Designing a nanobody against flagellar protein FlbD

The target is FlbD, a flagellar protein from Actinomycetes, and the sequence used here may be one domain of it. The site is mainly one face of a helix, where alanines and isoleucines lie among charged residues, together with a neighbouring strand.

Target sequence: MIIVTRLNDTQFAINPDLIERIHANPDTTLIMVDGANFIVTETMAEVIERIASYRAHVIALAYDTQGEEIPRGPRKL

Starting nanobody: DVQLVESGGGLVQPGGSLRLSCAASGFTSSITFMGWFRQAPGKEREFIGAILSLSGSTFYAVSVKGRFTISRDNSKNTLYLQMNSLRPEDTAVYYCAAETIDIETLTFSTYWGQGTLVTVSS

Co-folded model of the target and the binder:
């Protein structure tokens, strides 16, 4: 899950695995695999970095043997 | 072709320091993060730390926090790992990793280097 912000400054969590496309024109639009659209205040680059950070932490958790209680995401390479 | 080539491994005494380098070449997609992993003999590969490309934010495994520092030189397309206060349990093959995104397909790919051996021993 990543947190993004609507144009009215309210936040919501989104599953990045369900994002099909990201458009920037001029607002950033997240187009979901089910056809839903969300307009967010974050730039395309910021959304991509939040997805990348999420993926990096999932990989870190998968390789951490310290007995973490962190929720498991999808299995990664 | 995409390549990650680690260097700087060697033999060092306990309490010593080493700086590892990872040269990245051939990348056509945007790199979203780079990171370091290690694998000791007979053990599973272990996360060390990562750096996010846009913000430069770093995060580390608990076992190395405060002793290891990740940095990146974009002018040389090189990732570094500064290792201080080395211990015998830090002995491992150290791997560089990079993640890319293809923005047109929203597809992420992970790439690994060949590894460089670090031995911490008297």

All structures and binding effects here come from computed models of the complex, not from measurements. Residues are numbered sequentially along each chain, with no antibody numbering scheme.

In the starting model, the binder's CDR1 lies against target A52, A56 and I59, while CDR2 gathers around target E49 and extends along the helix. CDR3 covers target I48, I51 and R55 and reaches the strand, and the framework meets target I59, A60 and Y63. Every change is made to the binder. Each variant is built on and compared with the baseline, the best design so far.

What does L52Y/S55Y/L106Y/F108Y do to the starting design? The variant is predicted to bind much more weakly. In the baseline, binder L52 and S55 meet target E49, L106 lies on the strand, and F108 rests against target I51 and R55. With tyrosines in their place, the binder has no reliable placement. Added bulk or buried hydroxyls may be responsible, but no single change can be blamed.

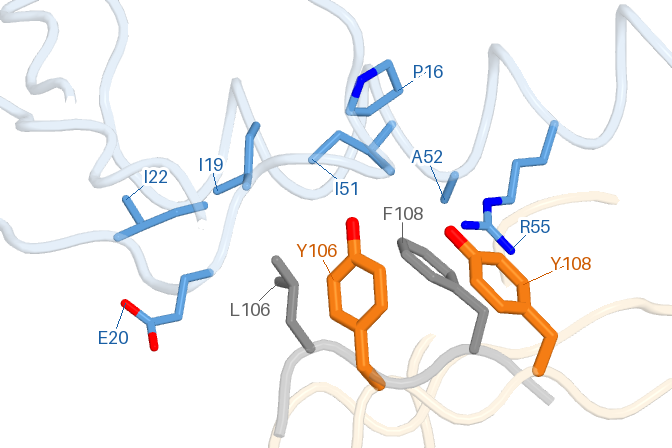
L106Y and F108Y near target I19, E20, I22, I51 and R55, with old side chains in gray, new ones in orange and target residues in blue. Dashes in these pictures mark polar contacts in a single prediction; the text follows the consensus of the predictions, so the two can differ.

How does E99D/T110I, in CDR3, fare? It is predicted to bind more tightly, and both changes enter the baseline. The shorter D99 keeps the salt bridge to target R55 but no longer lies against it, while binder F33 gains contact with target A52 and R55. I110 grazes target I59, where threonine had no stable contact. A compact acid may let its neighbours settle, and isoleucine suits a nonpolar patch, but their contributions cannot be separated.

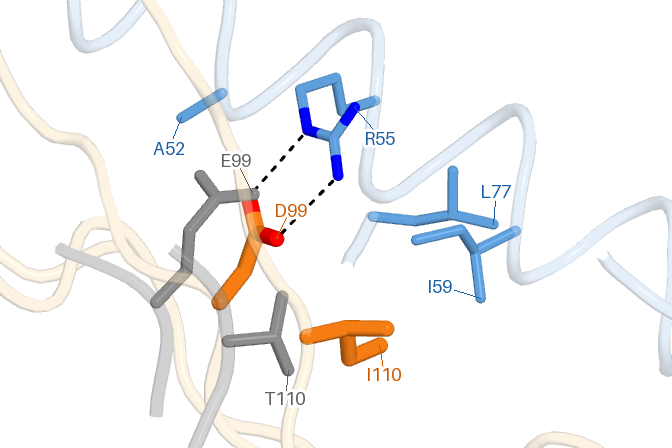
E99D and T110I with target A52, R55 and I59.

What follows from S53T/F59M/L106W/F108P? Binding is predicted to be far weaker, with no dependable complex. The changes remove the ring of binder F59 from target A56 and H57, and that of F108 from target I51 and R55. Proline may also distort CDR3, and tryptophan may crowd the strand.

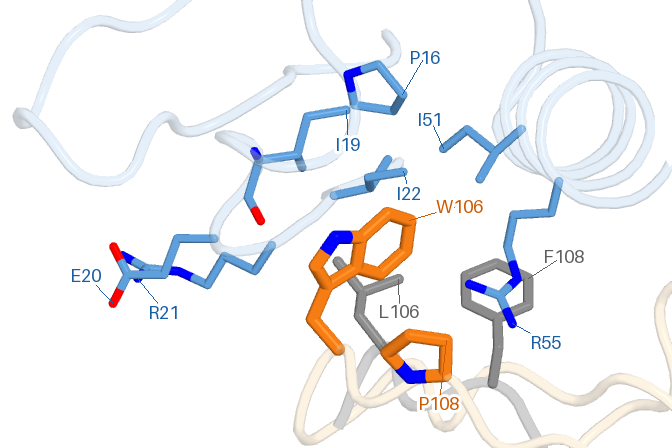
L106W and F108P with target I19, R21, I22, I51 and R55.

How does T32V/S53R/I101M/F108I compare? It too is predicted to bind much more weakly, and its position on the target is uncertain. In the baseline, binder T32 meets target A52 and I101 meets target I48. Positions 101 and 108 stay hydrophobic, so shape may matter as well as greasiness, though any of the changes could contribute.

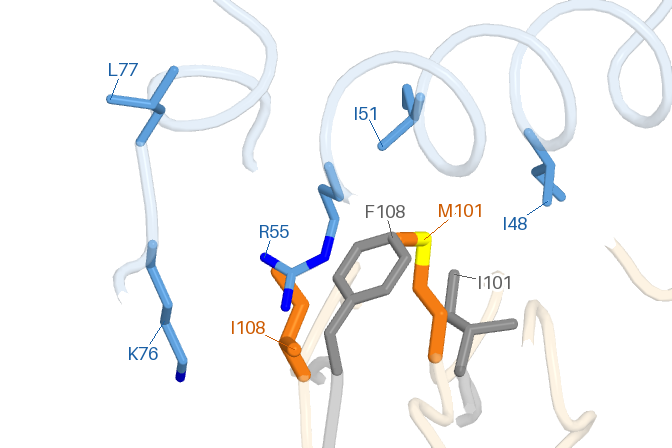
F108I and I101M with target I48, I51 and R55.

What is the effect of T32V/L54W/L106R/Y111I? The prediction is much weaker binding, without a trustworthy arrangement of the chains. Binder L54 had fitted against target A45 and E49, where tryptophan may be too large. Arginine at binder 106 would put a positive charge near target R21 and the strand's isoleucines, another plausible cost.

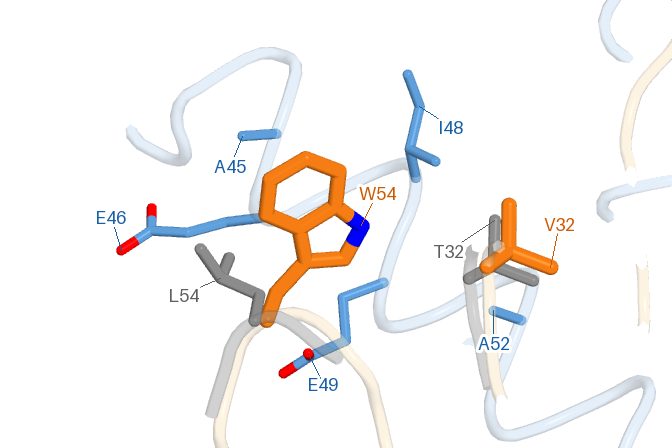
L54W and T32V, with the variant laid onto the baseline's pose, near target A45, E49 and A52.

What happens with S53R/S55H in CDR2? The variant is predicted to bind about as tightly as the baseline and is not kept. Binder H55 retains the backbone hydrogen bond to target E49, trades serine's other hydrogen bond for one to target E46, and leans against E49. Binder R53, like the serine, only brushes E49. The exchange appears roughly even.

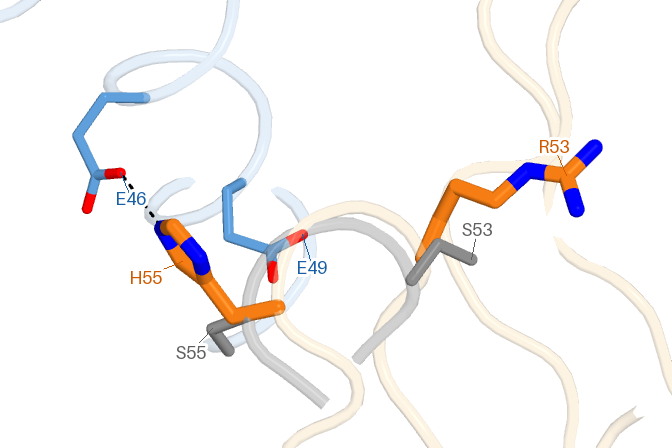
S55H and S53R with target E46 and E49.

And how does S55H/L106I do? Predicted binding is essentially unchanged, so the baseline stands. H55 again reaches target E46. I106 holds target R21 and I22 but lets go of I19, and binder I103 loses target I48, while F33 shifts from target A52 to I59. A differently branched aliphatic residue seems acceptable beside the strand.

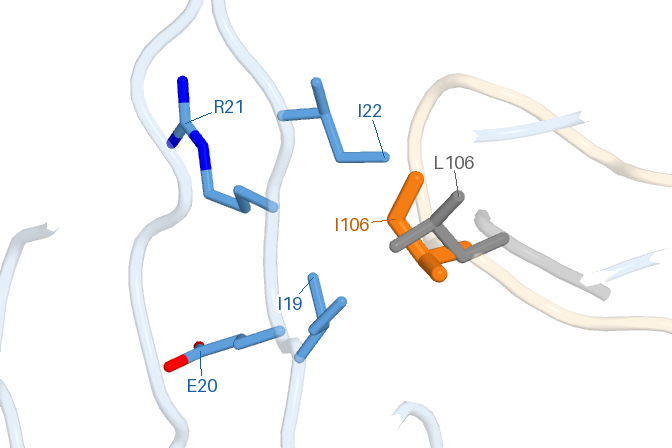
L106I with target I19, E20, R21 and I22.

Where does L52T/F108Y leave the design? It is predicted to bind far more weakly, and no convincing complex forms. Threonine offers less nonpolar surface than leucine to target E49 and S53, and tyrosine adds a hydroxyl to the ring beside target I51. Losses have now accompanied tyrosine, proline and isoleucine at binder 108, which suggests a need for phenylalanine, although other changes were always present.

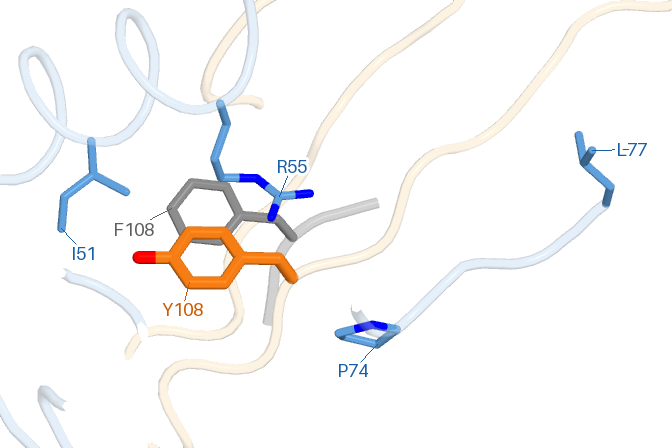
F108Y with target I51, R55, P74 and L77.

What comes of T32R/F59V? Much weaker binding is predicted, again with no reliable placement. Arginine may not fit where the small T32 meets target A52, and valine probably cannot cover target A56 and H57 as binder F59 does. Either could account for the loss.

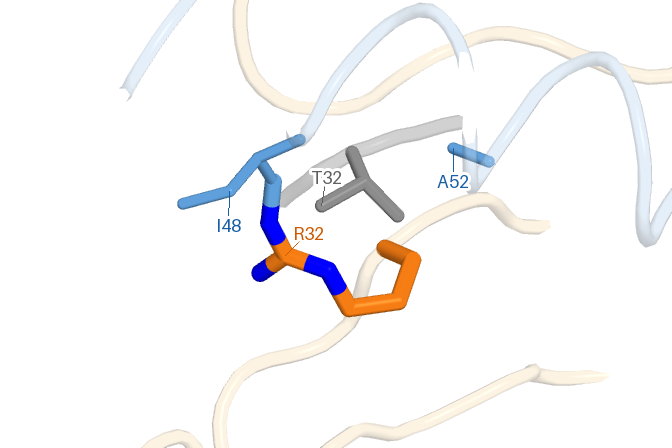
T32R with target I48 and A52.

How does the design respond to I101R/Y111E? It is predicted to bind more weakly. R101 still lies against target I48, but binder I103 loses that residue, and T32 and F33 lose target A52, although F33 gains target I59. Position 111 has no lasting contact before or after. A charge on this nonpolar patch may unsettle its neighbours, though an indirect effect of E111 is possible.

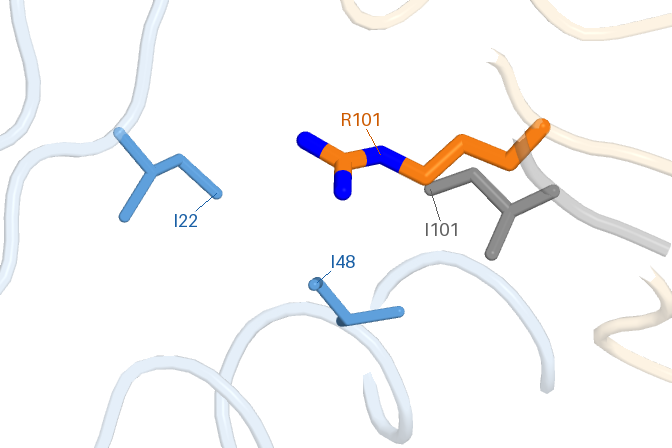
I101R with target I22 and I48.

What does D99Y/L106V bring? This variant is predicted to bind much more weakly. Y99 touches target R55 and hydrogen-bonds to it, but the salt bridge is gone. The smaller V106 meets target E20 and R21 and gives up I19 and I22. Binder F33 also loses target R55, and W112 loses target Y63. Lost charge pairing and poorer hydrophobic cover are both plausible causes.

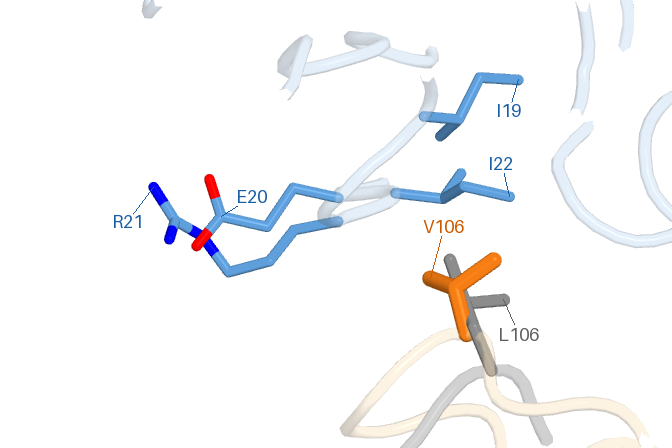
L106V with target I19, E20, R21 and I22.

What about L52Q/Y111Q? Predicted binding is weaker. Binder Q52 keeps contact with target S53 but not E49, and F33 slips from target A52 and R55 toward I59. Position 111 still makes no stable contact, so the loss of leucine's nonpolar fit is the likelier explanation, though it is not isolated.

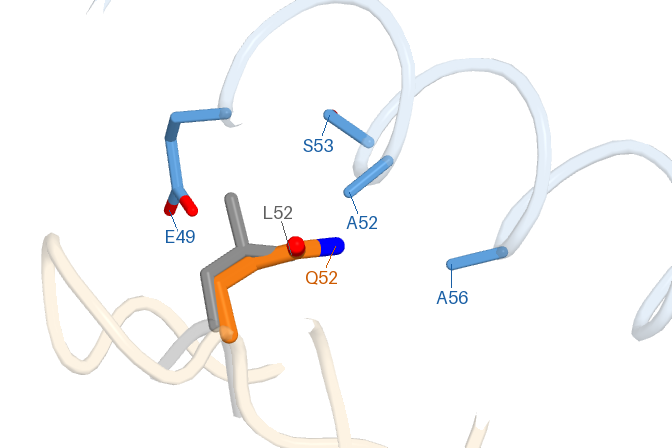
L52Q with target E49, A52, S53 and A56.

How does F33Y/S55Q turn out? It is predicted to bind far more weakly. Binder F33 had covered target A52, R55 and A56, whereas Y33 keeps only A56. Binder Q55 preserves the backbone hydrogen bond to target E49 but loses serine's other one. A hydroxyl may sit poorly on the alanine-rich surface, and the missing bond may add to the cost.

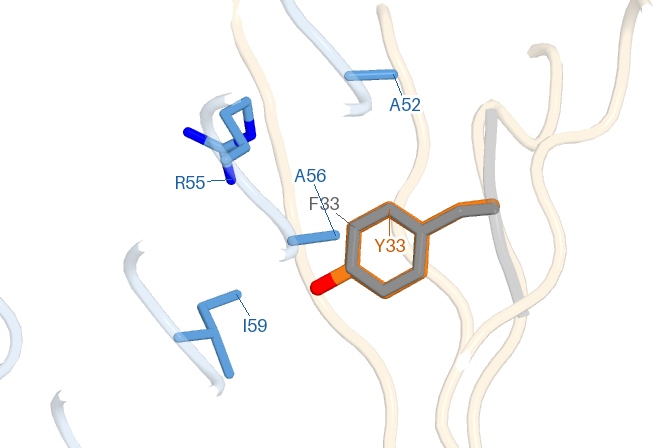
F33Y with target A52, R55, A56 and I59.

What results from L52F/I110L? The variant is predicted to bind about equally well and is not carried forward. Binder F52 keeps leucine's contacts and adds target A56, but F33 loses target A52 and R55, so the rings may compete for space. L110 skims target I59 much as isoleucine does.

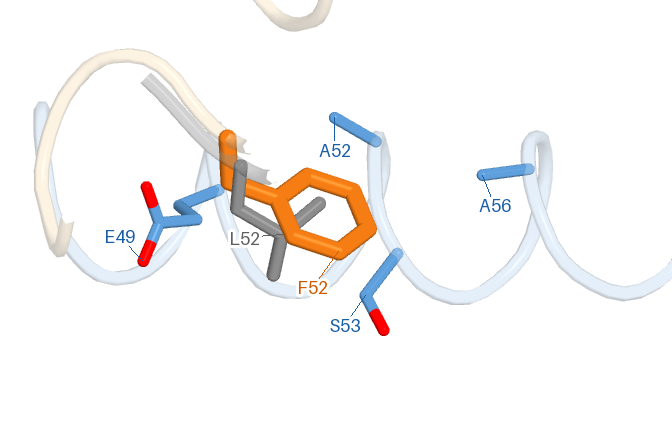
L52F with target E49, A52, S53 and A56.

How does D102N/S109T compare with the baseline? Predicted binding stays about level, and neither change is adopted. These CDR3 positions have no persistent contact with the target in either form, which fits the outcome. Binder F33 exchanges target A52 for I59.

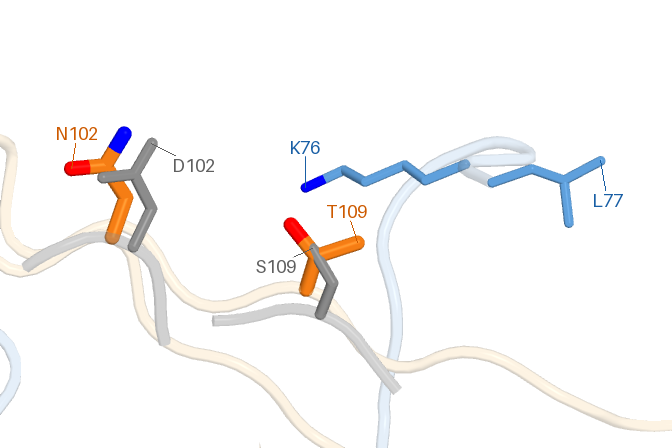
S109T and D102N with target K76 and L77.

What happens with S29D/F33W/S55H/L106I? The variant is predicted to bind more tightly and becomes the baseline. W33 spans target A52, A56 and I59, giving up R55. H55 hydrogen-bonds to target E46, I106 rests on target I22, and position 29 stays out of steady contact. Since S55H/L106I made little difference earlier, the broad tryptophan ring over small alanines is a plausible source of the gain, but D29 or the combination could also matter.

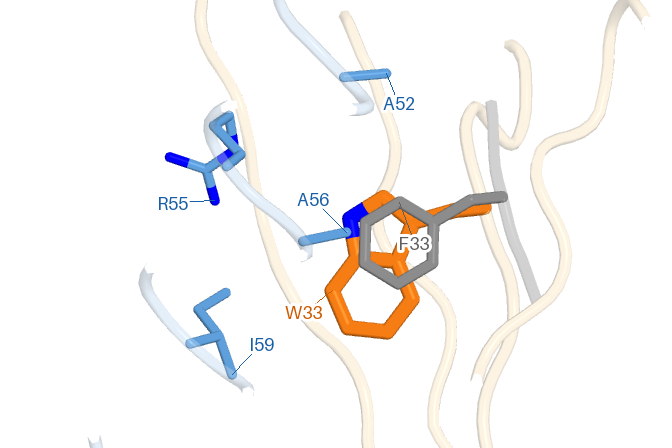
F33W with target A52, R55, A56 and I59.

What is the effect of S53R/S109T? Tighter binding is predicted, and both changes are kept. Binder R53 only grazes target E49, T109 has no stable contact, and T32 loses target A52, so the contacts do not explain the gain. Each change appeared earlier in a variant with unchanged predicted binding, so the benefit may depend on their pairing or on the newer baseline.

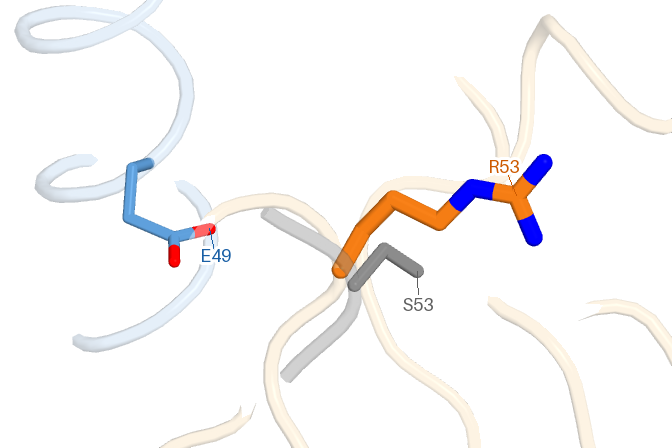
S53R with target E49.

The best design overall carries S29D/F33W/S53R/S55H/E99D/L106I/S109T/T110I. It is predicted to bind much more tightly than the starting nanobody, and its interface is modelled with confidence.

Final sequence: DVQLVESGGGLVQPGGSLRLSCAASGFTDSITWMGWFRQAPGKEREFIGAILRLHGSTFYAVSVKGRFTISRDNSKNTLYLQMNSLRPEDTAVYYCAADTIDIETITFTIYWGQGTLVTVSS

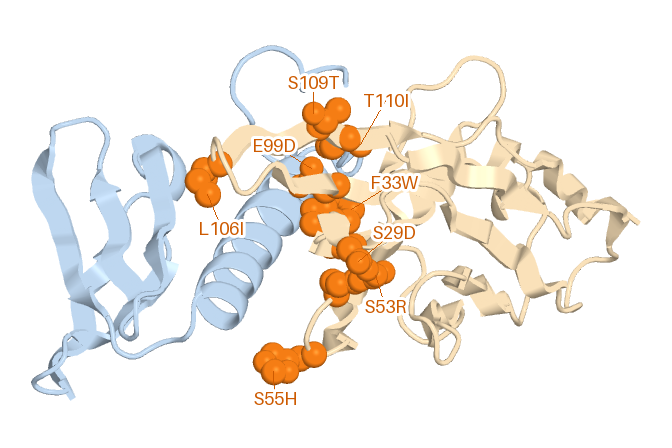
The whole final complex, with the target in pale blue, the binder in pale orange and the side chains that differ from the start as orange spheres.

The predictions favor a binder that covers the target helix with well-fitted nonpolar side chains. Tryptophan at binder 33 lies over target A52, A56 and I59, F108 over I51 and R55, and F59 over A56, H57 and A60. Isoleucines at binder 101 and 103 meet target I48, and isoleucine or leucine suits 106 on the strand and 110 beside target I59. Binder L52 and L54 cover the region around target E49, while framework F37, R45 and W112 gather at target Y63 and F47 meets target A60.

The favored polar contacts are a salt bridge from a short acid at binder 99 to target R55, backbone hydrogen bonds between binder 54 and 55 and target E49, and a hydrogen bond from binder H55 to target E46. The predictions argue against replacing F108, removing the acid at 99 or the ring at 59, putting tyrosine at 33 or a polar residue at 52, and placing arginine at 32, 101 or 106. Valine at 32 also appears only in variants predicted to bind much more weakly. Each of these cautions is an inference from changes made in combination.